Designing a minibinder against the sigma-G inhibitor Gin

The surface covered here is mostly a long loop at the end of the sequence of Gin, an inhibitor of sigma-G from Eubacteriales, together with part of a nearby strand. The loop mixes greasy side chains with charged ones and offers backbone groups for hydrogen bonding. A 68-residue minibinder lies against it, mainly using its first and third helices. Nobody has measured binding here; every structure and outcome is a computed prediction.

Target sequence: MSNNKDWRLQKNVEYLKSVDLNPTDGEEIVNNAPHLKQCIFCLDKVMNSPYQRWFVTIDCACCICENCYSDFNEIFEWKTLDGWDIEWKN

Starting binder: SRVRRVKDELLRVRNRIVSRYREYEVVLEEDVAELKRLLDEYQGLGVNDSIARAMERLYKKAEANVNQ

In silico complex, binder last:
């Protein structure tokens, strides 16, 4: 399932397989979910990238930065609640 | 509970819309109407959480892509 060489995956993250994610930004997290301080994978701090895209689990238990979302989305088979990752024609 | 049931129905309709669009690039008007009905019911129960906001964003995209 995961790339075992990647240090970001050397932790218990199997529970994140196929979960739904809500796309947001770091400013929204700082203001409305301040307990989420770091990406669960790379530990990069939300405050370091407040204007970037972030992804939050539905239960608001963890957040994922844009880089780790891009790197791991196919492995984890994540679904965005609003279809953000879909190339809509209109 | 009623909130839980409506939330589960919202997510089922969301999955159907997204799956159909990914596979066929088609959005059915009936699915969009069902999503809207459920979203109105969910918000009518007083719930305006992050799920409700995500479903509003999905509704707008899906509606704009309805195939006749």
């Amino acid at each position: 399932m995961s790339n075992n060489k990647d240090w970001r995956l050397q932790k218990n993250v199997e529970y994140l397989k196929s979960v739904d994610l809500n796309p947001t930004d770091g400013e929204e997290i700082v203001n409305n979910a301040p307990h989420l301080k770091q990406c669960i994978f790379c530990l990069d701090k939300v405050m370091n990238s407040p204007y970037q895209r972030w992804f939050v689990t539905i239960d608001c238990a963890c957040c994922i930065c844009e880089n780790c979302y891009s790197d791991f989305n196919e492995i984890f088979e994540w679904k965005t609640l609003d279809g953000w990752d879909i190339e809509w024609k209109n | 509970s009623r909130v839980r049931r409506v939330k589960d129905e919202l997510l089922r309709v969301r999955n159907r819309i997204v799956s159909r669009y990914r596979e066929y690039e088609v959005v059915l008007e009936e699915d969009v109407a069902e999503l809207k009905r459920l979203l109105d019911e969910y918000q009518g129960l007083g719930v305006n959480d992050s799920i409700a906001r995500a479903m509003e964003r999905l509704y707008k995209k899906a509606e704009a892509n309805v195939n006749q």

At the outset, the binder's first helix meets target T80, L81, D85, I86, W88 and K89, while its third helix runs from target N22 past L81 and D82 to N90. Every edit is to the binder. Each mutant is made from and compared with the working design, meaning the best one so far.

1. Does V27I+A64M bind more strongly than the starting design? No, predicted binding is about the same, so neither edit is kept. Binder position 27, in a loop, only grazes target W88 as either valine or isoleucine. On the third helix, M64 keeps the backbone hydrogen bond to target N90 and adds some packing against it, to no evident benefit.

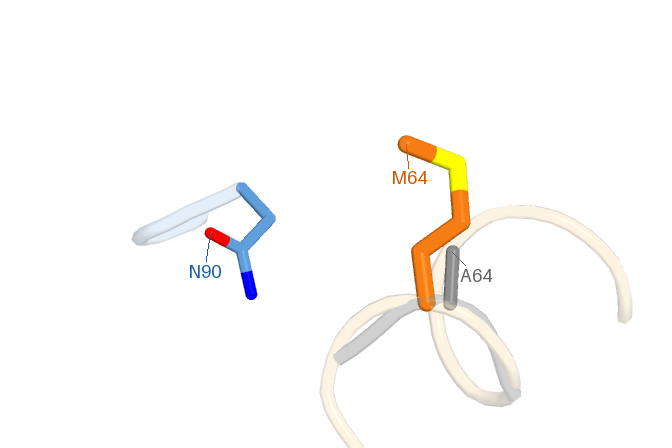
A64M beside target N90, with the old side chain in gray, the new one in orange and the target in blue. In every panel, a dashed line is a polar contact in that particular model; the text follows the consensus of the predictions, so the two can differ.

2. Should I prioritize Y21V+A54G when choosing binders to make? No, predicted binding falls sharply. On the first helix, V21 still packs against target I86 and W88 but lacks the tyrosine's hydrogen bond to the K89 backbone. On the third, glycine gives up the alanine's packing on target L81. Binder R14 also loses its bond to the L81 backbone. New contacts from binder I51 and A62 apparently don't compensate, and this mutant alone can't divide the blame.

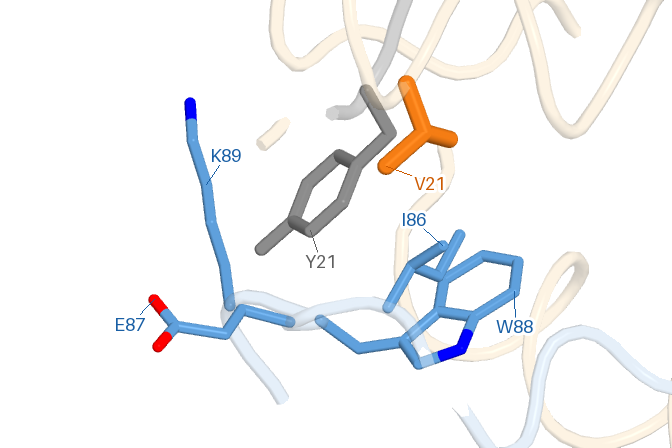
Y21V with target I86, E87, W88 and K89.

3. Is S50M something I'd regret ordering? No, predicted binding improves greatly, and this becomes the working design. The serine, on the third helix, offers only a backbone hydrogen bond to target N22. Methionine keeps it and stretches out to pack against target T24 and E28, while binder K61 gains a salt bridge and a hydrogen bond with target D82. The long, flexible side chain probably covers surface that serine cannot reach.

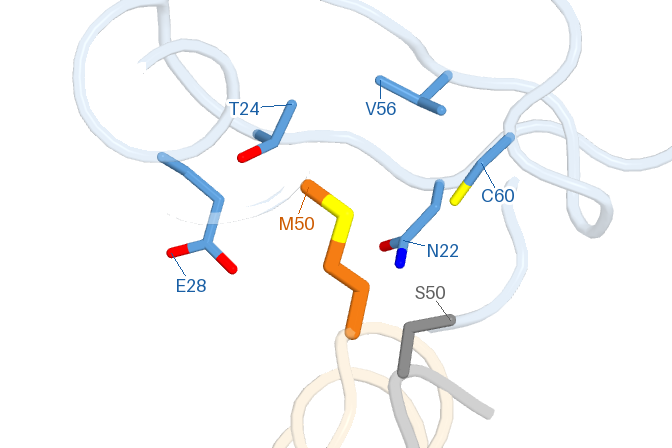
S50M with target N22, T24, E28, V56 and C60.

4. How does A54G on its own alter recognition of the target? Recognition is predicted to worsen. The methyl group of binder A54 rests on target L81, whereas glycine barely brushes N22, L81 and D82. Losing that snug contact is a likely cause, and glycine also tends to loosen a helix. The drop is smaller than in mutant 2, hinting that Y21V hurt too, though the parent designs differ.

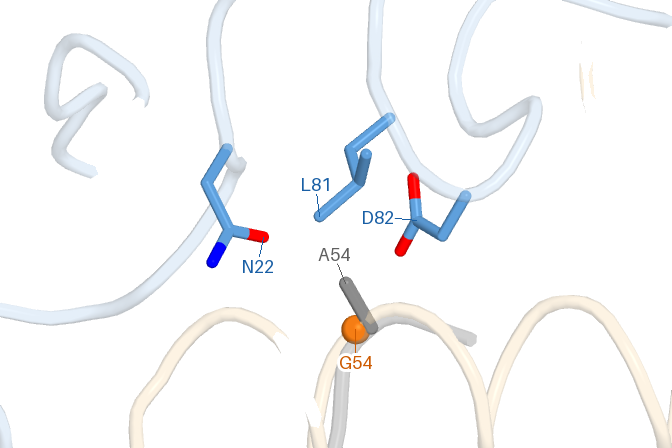
A54G with target N22, L81 and D82.

5. Does K7L make the binder bind better? Yes, predicted binding goes up, and the edit is carried forward. Neither lysine nor leucine at this first-helix position touches the target consistently. Elsewhere, binder M50 picks up target N32, but R14 loses its contacts with target L81 and K61 its salt bridge to target D82. The contacts don't explain the gain.

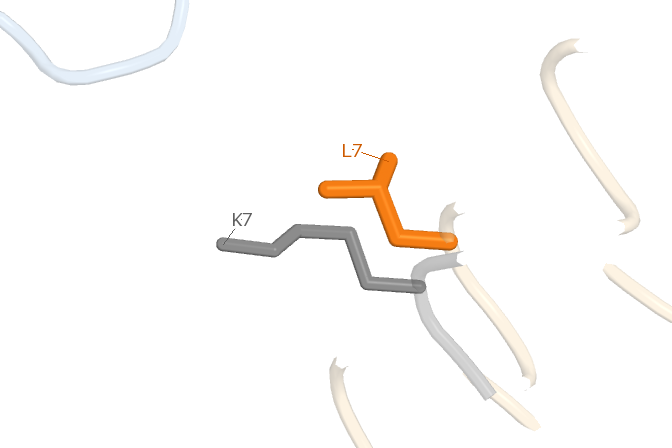
K7L, with no target residue close enough to be drawn.

6. In which direction does R22I push binding? Predicted binding stays put, and so does the working design. Binder R22, on the first helix, forms a salt bridge with target D85, while isoleucine merely skims I86. Binder R14 regains its packing on target L81. The salt bridge seems dispensable, as charge pairs often are when water competes for them.

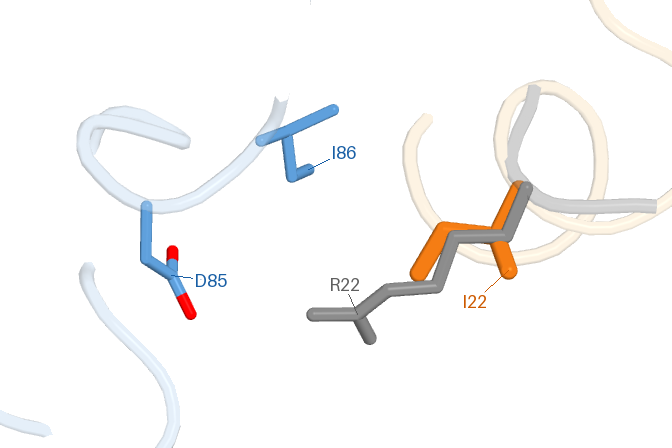
R22I with target D85 and I86.

7. Does R53Y give stronger binding than the working design? No, binding is predicted to weaken. Binder R53 reaches from the third helix to form a salt bridge with target E28, and the neutral tyrosine finds no lasting contact in its place. This charge pair appears to matter more than the one given up in the previous mutant.

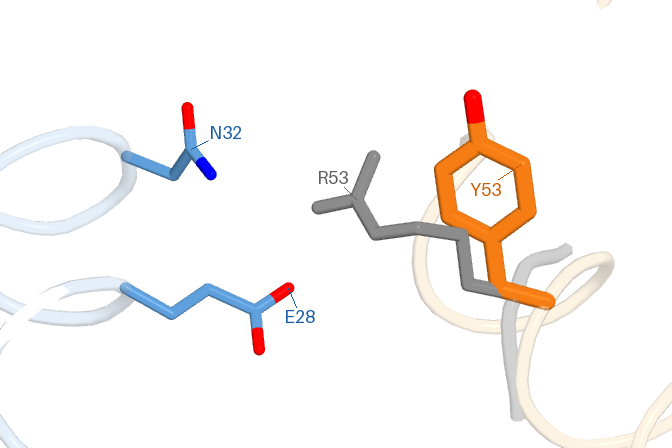
R53Y with target E28 and N32.

8. Does N15D+M55F deserve a place among the binders to make? Yes, predicted binding rises, and both edits join the working design. On the first helix, N15 hardly meets target K79, but the negative D15 forms a salt bridge with it. On the third, F55 packs on target L81 as methionine did, now with a broad, rigid ring. Binder K61 also recovers its salt bridge to target D82. Either edit could be responsible.

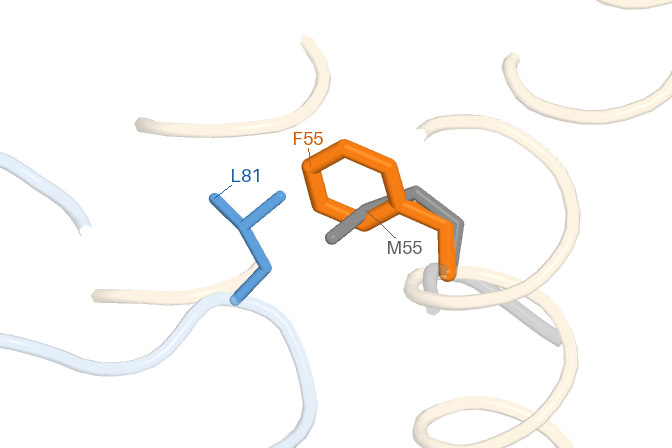
M55F beside target L81.

9. Would I regret ordering E25A? Not really; predicted binding is essentially unchanged, though the edit isn't kept. Binder E25 sits in the loop after the first helix and pairs with target K89. Alanine has neither the charge nor the reach to do so, which suggests that this salt bridge contributes little.

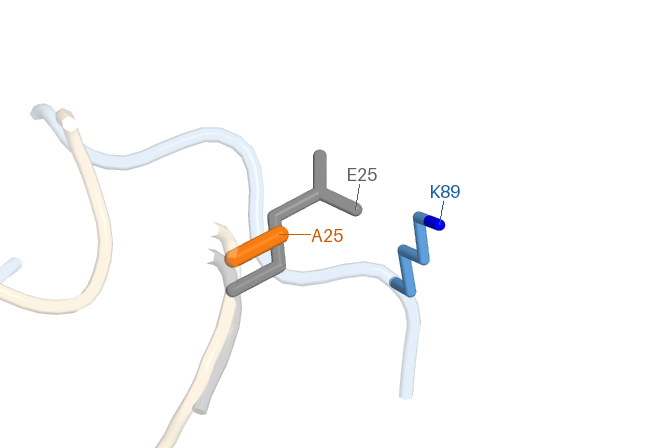
E25A beside target K89.

10. What does A64I do to recognition of the target? The prediction is much the same, so alanine stays. Like methionine in mutant 1, isoleucine keeps the backbone hydrogen bond to target N90 and adds packing there. Meanwhile, binder K61 trades its polar contacts with target D82 for a bond to the N90 backbone. Extra bulk against the target's last residue seems to buy nothing.

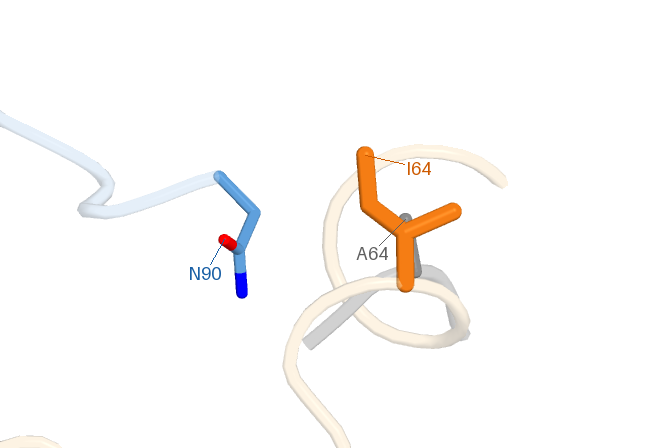
A64I beside target N90.

11. Does the binder hold the target better with I51F? No, it is predicted to bind worse. In the working design, I51 on the third helix only lightly touches target N22, I58 and L81. Phenylalanine packs against these and C60 too, and binder L7 reaches target I58, but K61 loses its salt bridge to target D82. The ring may wedge the helix out of its preferred position, so more contact need not mean a better fit.

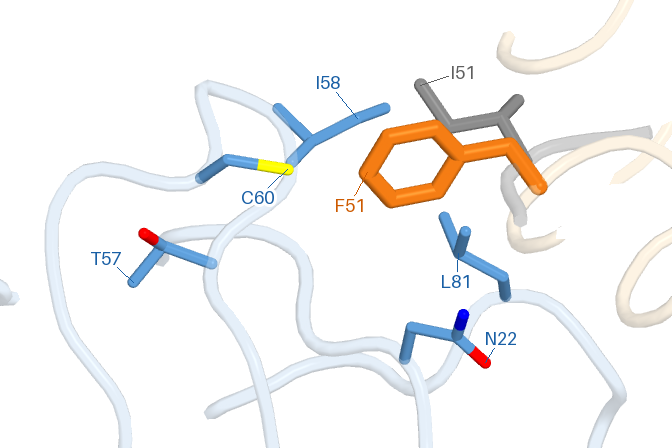
I51F with target N22, T57, I58, C60 and L81.

12. Which way does R14H move binding? Steeply downward, according to the prediction. From the first helix, R14 forms a salt bridge with target D20, packs along K79 despite their like charges, and hydrogen-bonds to the T80 backbone. Histidine keeps the T80 bond and packs on L81, but loses the bridge. Binder D15 now sits near the similarly negative target D20, and K61 loses its bridge to target D82. Arginine's length and charge both look important.

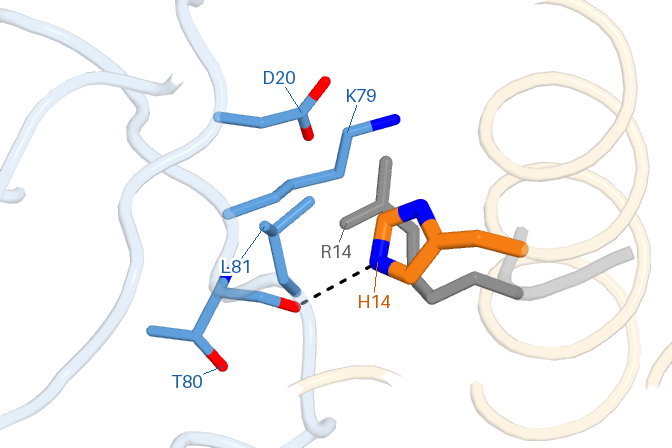
R14H with target D20, K79, T80 and L81.

13. Does R57W+N65M strengthen binding over the working design? No, predicted binding weakens greatly. On the third helix, R57 hydrogen-bonds to target N22 and the P23 backbone and forms a salt bridge with D82; tryptophan retains only packing on D82. Further along, M65 packs on target W88, K89 and N90 but cannot make the asparagine's hydrogen bonds to N90. Binder K61 also loses its polar hold on target D82. Stripping these polar links probably does the damage, though neither edit is tested alone.

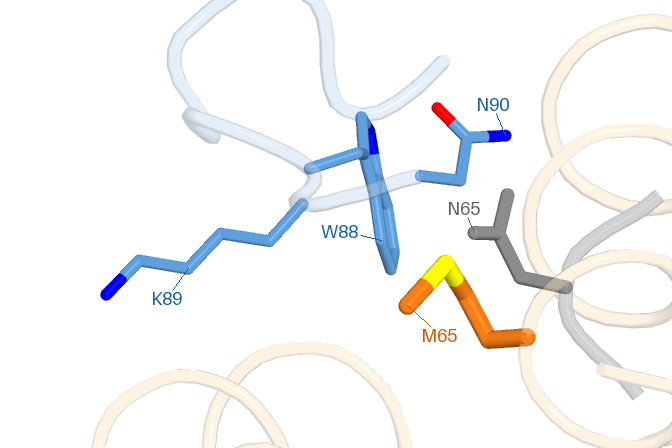
N65M with target W88, K89 and N90.

14. Should L11K+R14A be a priority to make? No, predicted binding drops a long way. Binder L11, on the first helix, packs on target D20; lysine forms a salt bridge there instead and packs on L81. A14, however, makes no stable contact, and binder A54 and R57 lose their packing on target L81 and D82. Read alongside R14H, this suggests that a nearby positive charge can't replace the arginine, although L11K may carry its own cost.

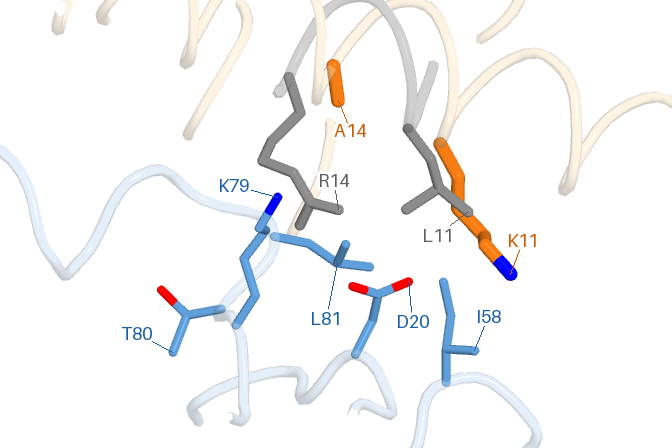
L11K+R14A with target D20, I58, K79, T80 and L81.

15. Is L58Y an order I'd come to regret? Probably; predicted binding is far worse. Binder L58, on the third helix, packs against target D82 and W88. With tyrosine, the binder has no reliably predicted placement, so there are no new contacts to read. A larger ring with a polar tip may simply not fit this spot.

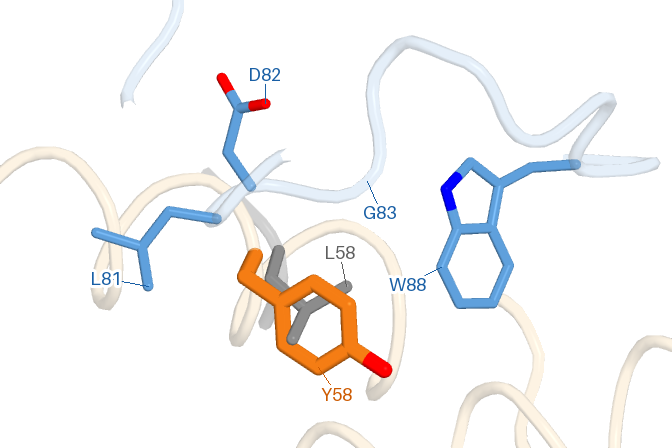
L58Y with target L81, D82, G83 and W88.

16. How does D15N affect recognition of the target? Predicted recognition holds about level, and D15 stays. Restoring the original asparagine reduces the salt bridge with target K79 to a glancing touch. Since this undoes half of mutant 8 at no clear cost, M55F is the likelier source of that gain, perhaps because its ring fits better against target L81.

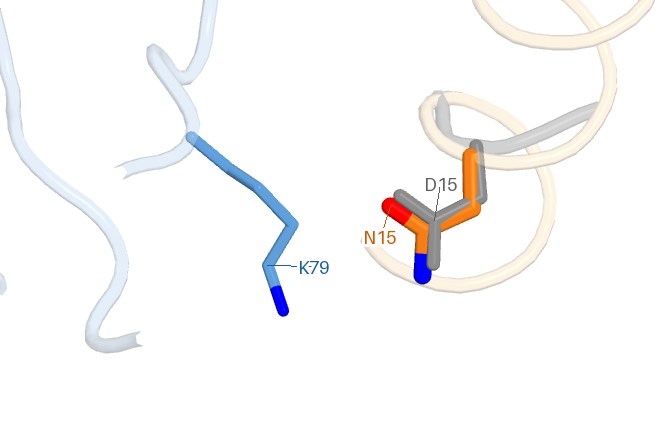
D15N beside target K79.

17. Does M50F make for better binding? No, predicted binding stays about the same, so methionine remains. Binder M50 packs on target E28 and N32. Phenylalanine keeps N32 and the backbone bond to N22, and trades E28 for T24, V56 and C60. Both do well where serine did not, so this patch seems to want a large hydrophobic group without being fussy about shape.

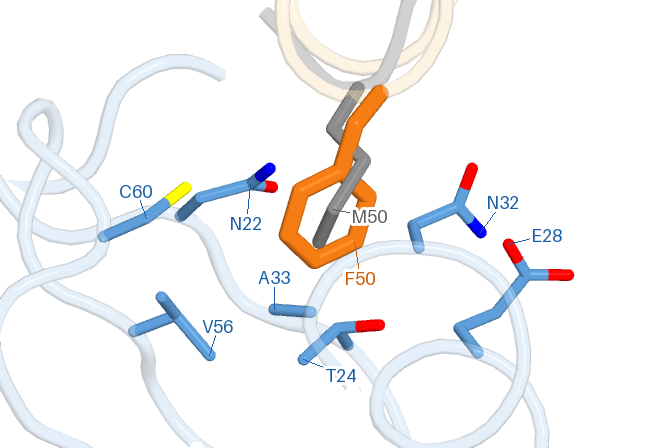
M50F with target N22, T24, E28, N32, A33, V56 and C60.

18. Where does L11V take binding? Nowhere much, by the prediction, and leucine is retained. The shorter valine gives up packing on target D20 and only grazes it and I58. Binder L7 now packs on target I58, while D15 lies close to the like charge of target D20. These shifts may cancel out, or the leucine's contact may be minor.

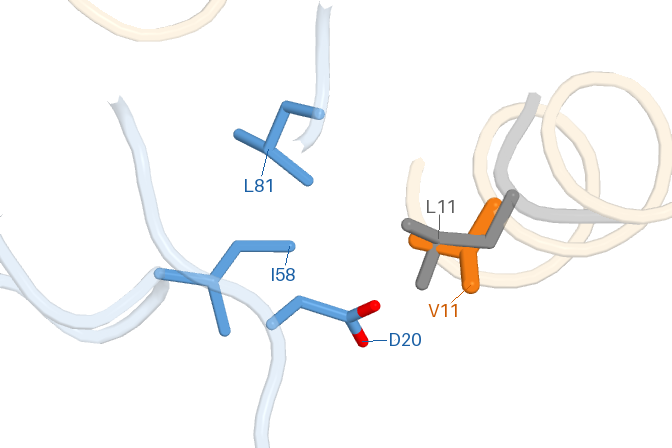
L11V with target D20, I58 and L81.

19. Does R53M+L58F bind more strongly than the working design? No, predicted binding is weaker. M53 loses the salt bridge to target E28, as tyrosine did. F58 still packs on target D82 and W88 and adds G83, but binder F55 slips off target L81 and K61 loses its polar contacts with target D82. Both the missing charge and the bulkier ring could contribute, in line with mutants 7 and 15.

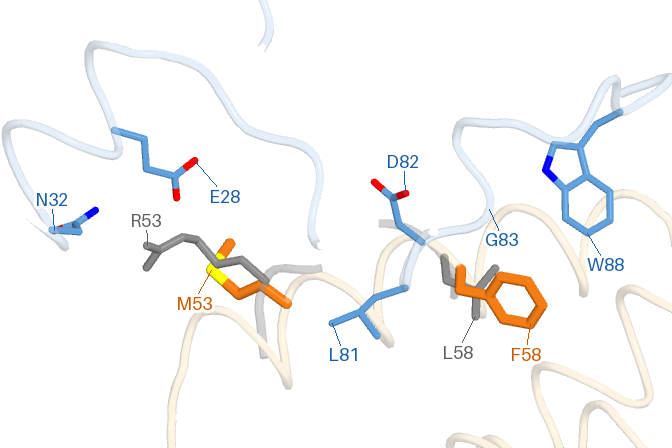
R53M+L58F with target E28, N32, L81, D82, G83 and W88.

The best design overall is mutant 8, which carries K7L+N15D+S50M+M55F. It is predicted to bind far better than the starting design, and its interface is modelled with confidence.

Final binder: SRVRRVLDELLRVRDRIVSRYREYEVVLEEDVAELKRLLDEYQGLGVNDMIARAFERLYKKAEANVNQ

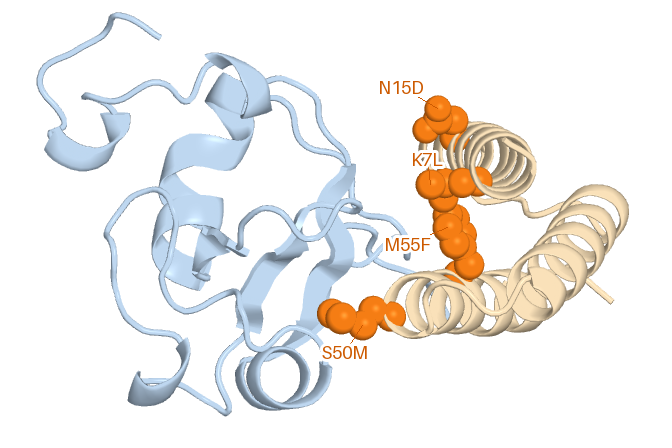
The final complex, with the target in pale blue, the binder in pale orange and the side chains that differ from the start as orange spheres.

So what does this target want from a binder? The predictions favor a large hydrophobic side chain at binder position 50, either methionine or phenylalanine, on the patch around target T24, E28 and N32. They favor alanine at 54 and probably phenylalanine at 55 against target L81, and leucine at 58 against target D82 and W88. Leucine at 7 helps for reasons that remain unclear.

Among polar contacts, they favor arginine at 14, facing target D20 and the T80 backbone, and arginine at 53, facing target E28. Binder Y21, R57 and N65 also look worth keeping for their hydrogen bonds, although each was changed only alongside another edit. The salt bridges from binder positions 15, 22 and 25 each appear optional, and extra bulk at 64 brings no predicted gain.

The things to avoid are glycine at 54, aromatic rings in place of I51 or L58, and the loss of either R14 or R53. In these predictions, added bulk pays off where there seems to be surface left to cover, and it tends to cost where it disturbs the third helix's existing fit against the target's loop.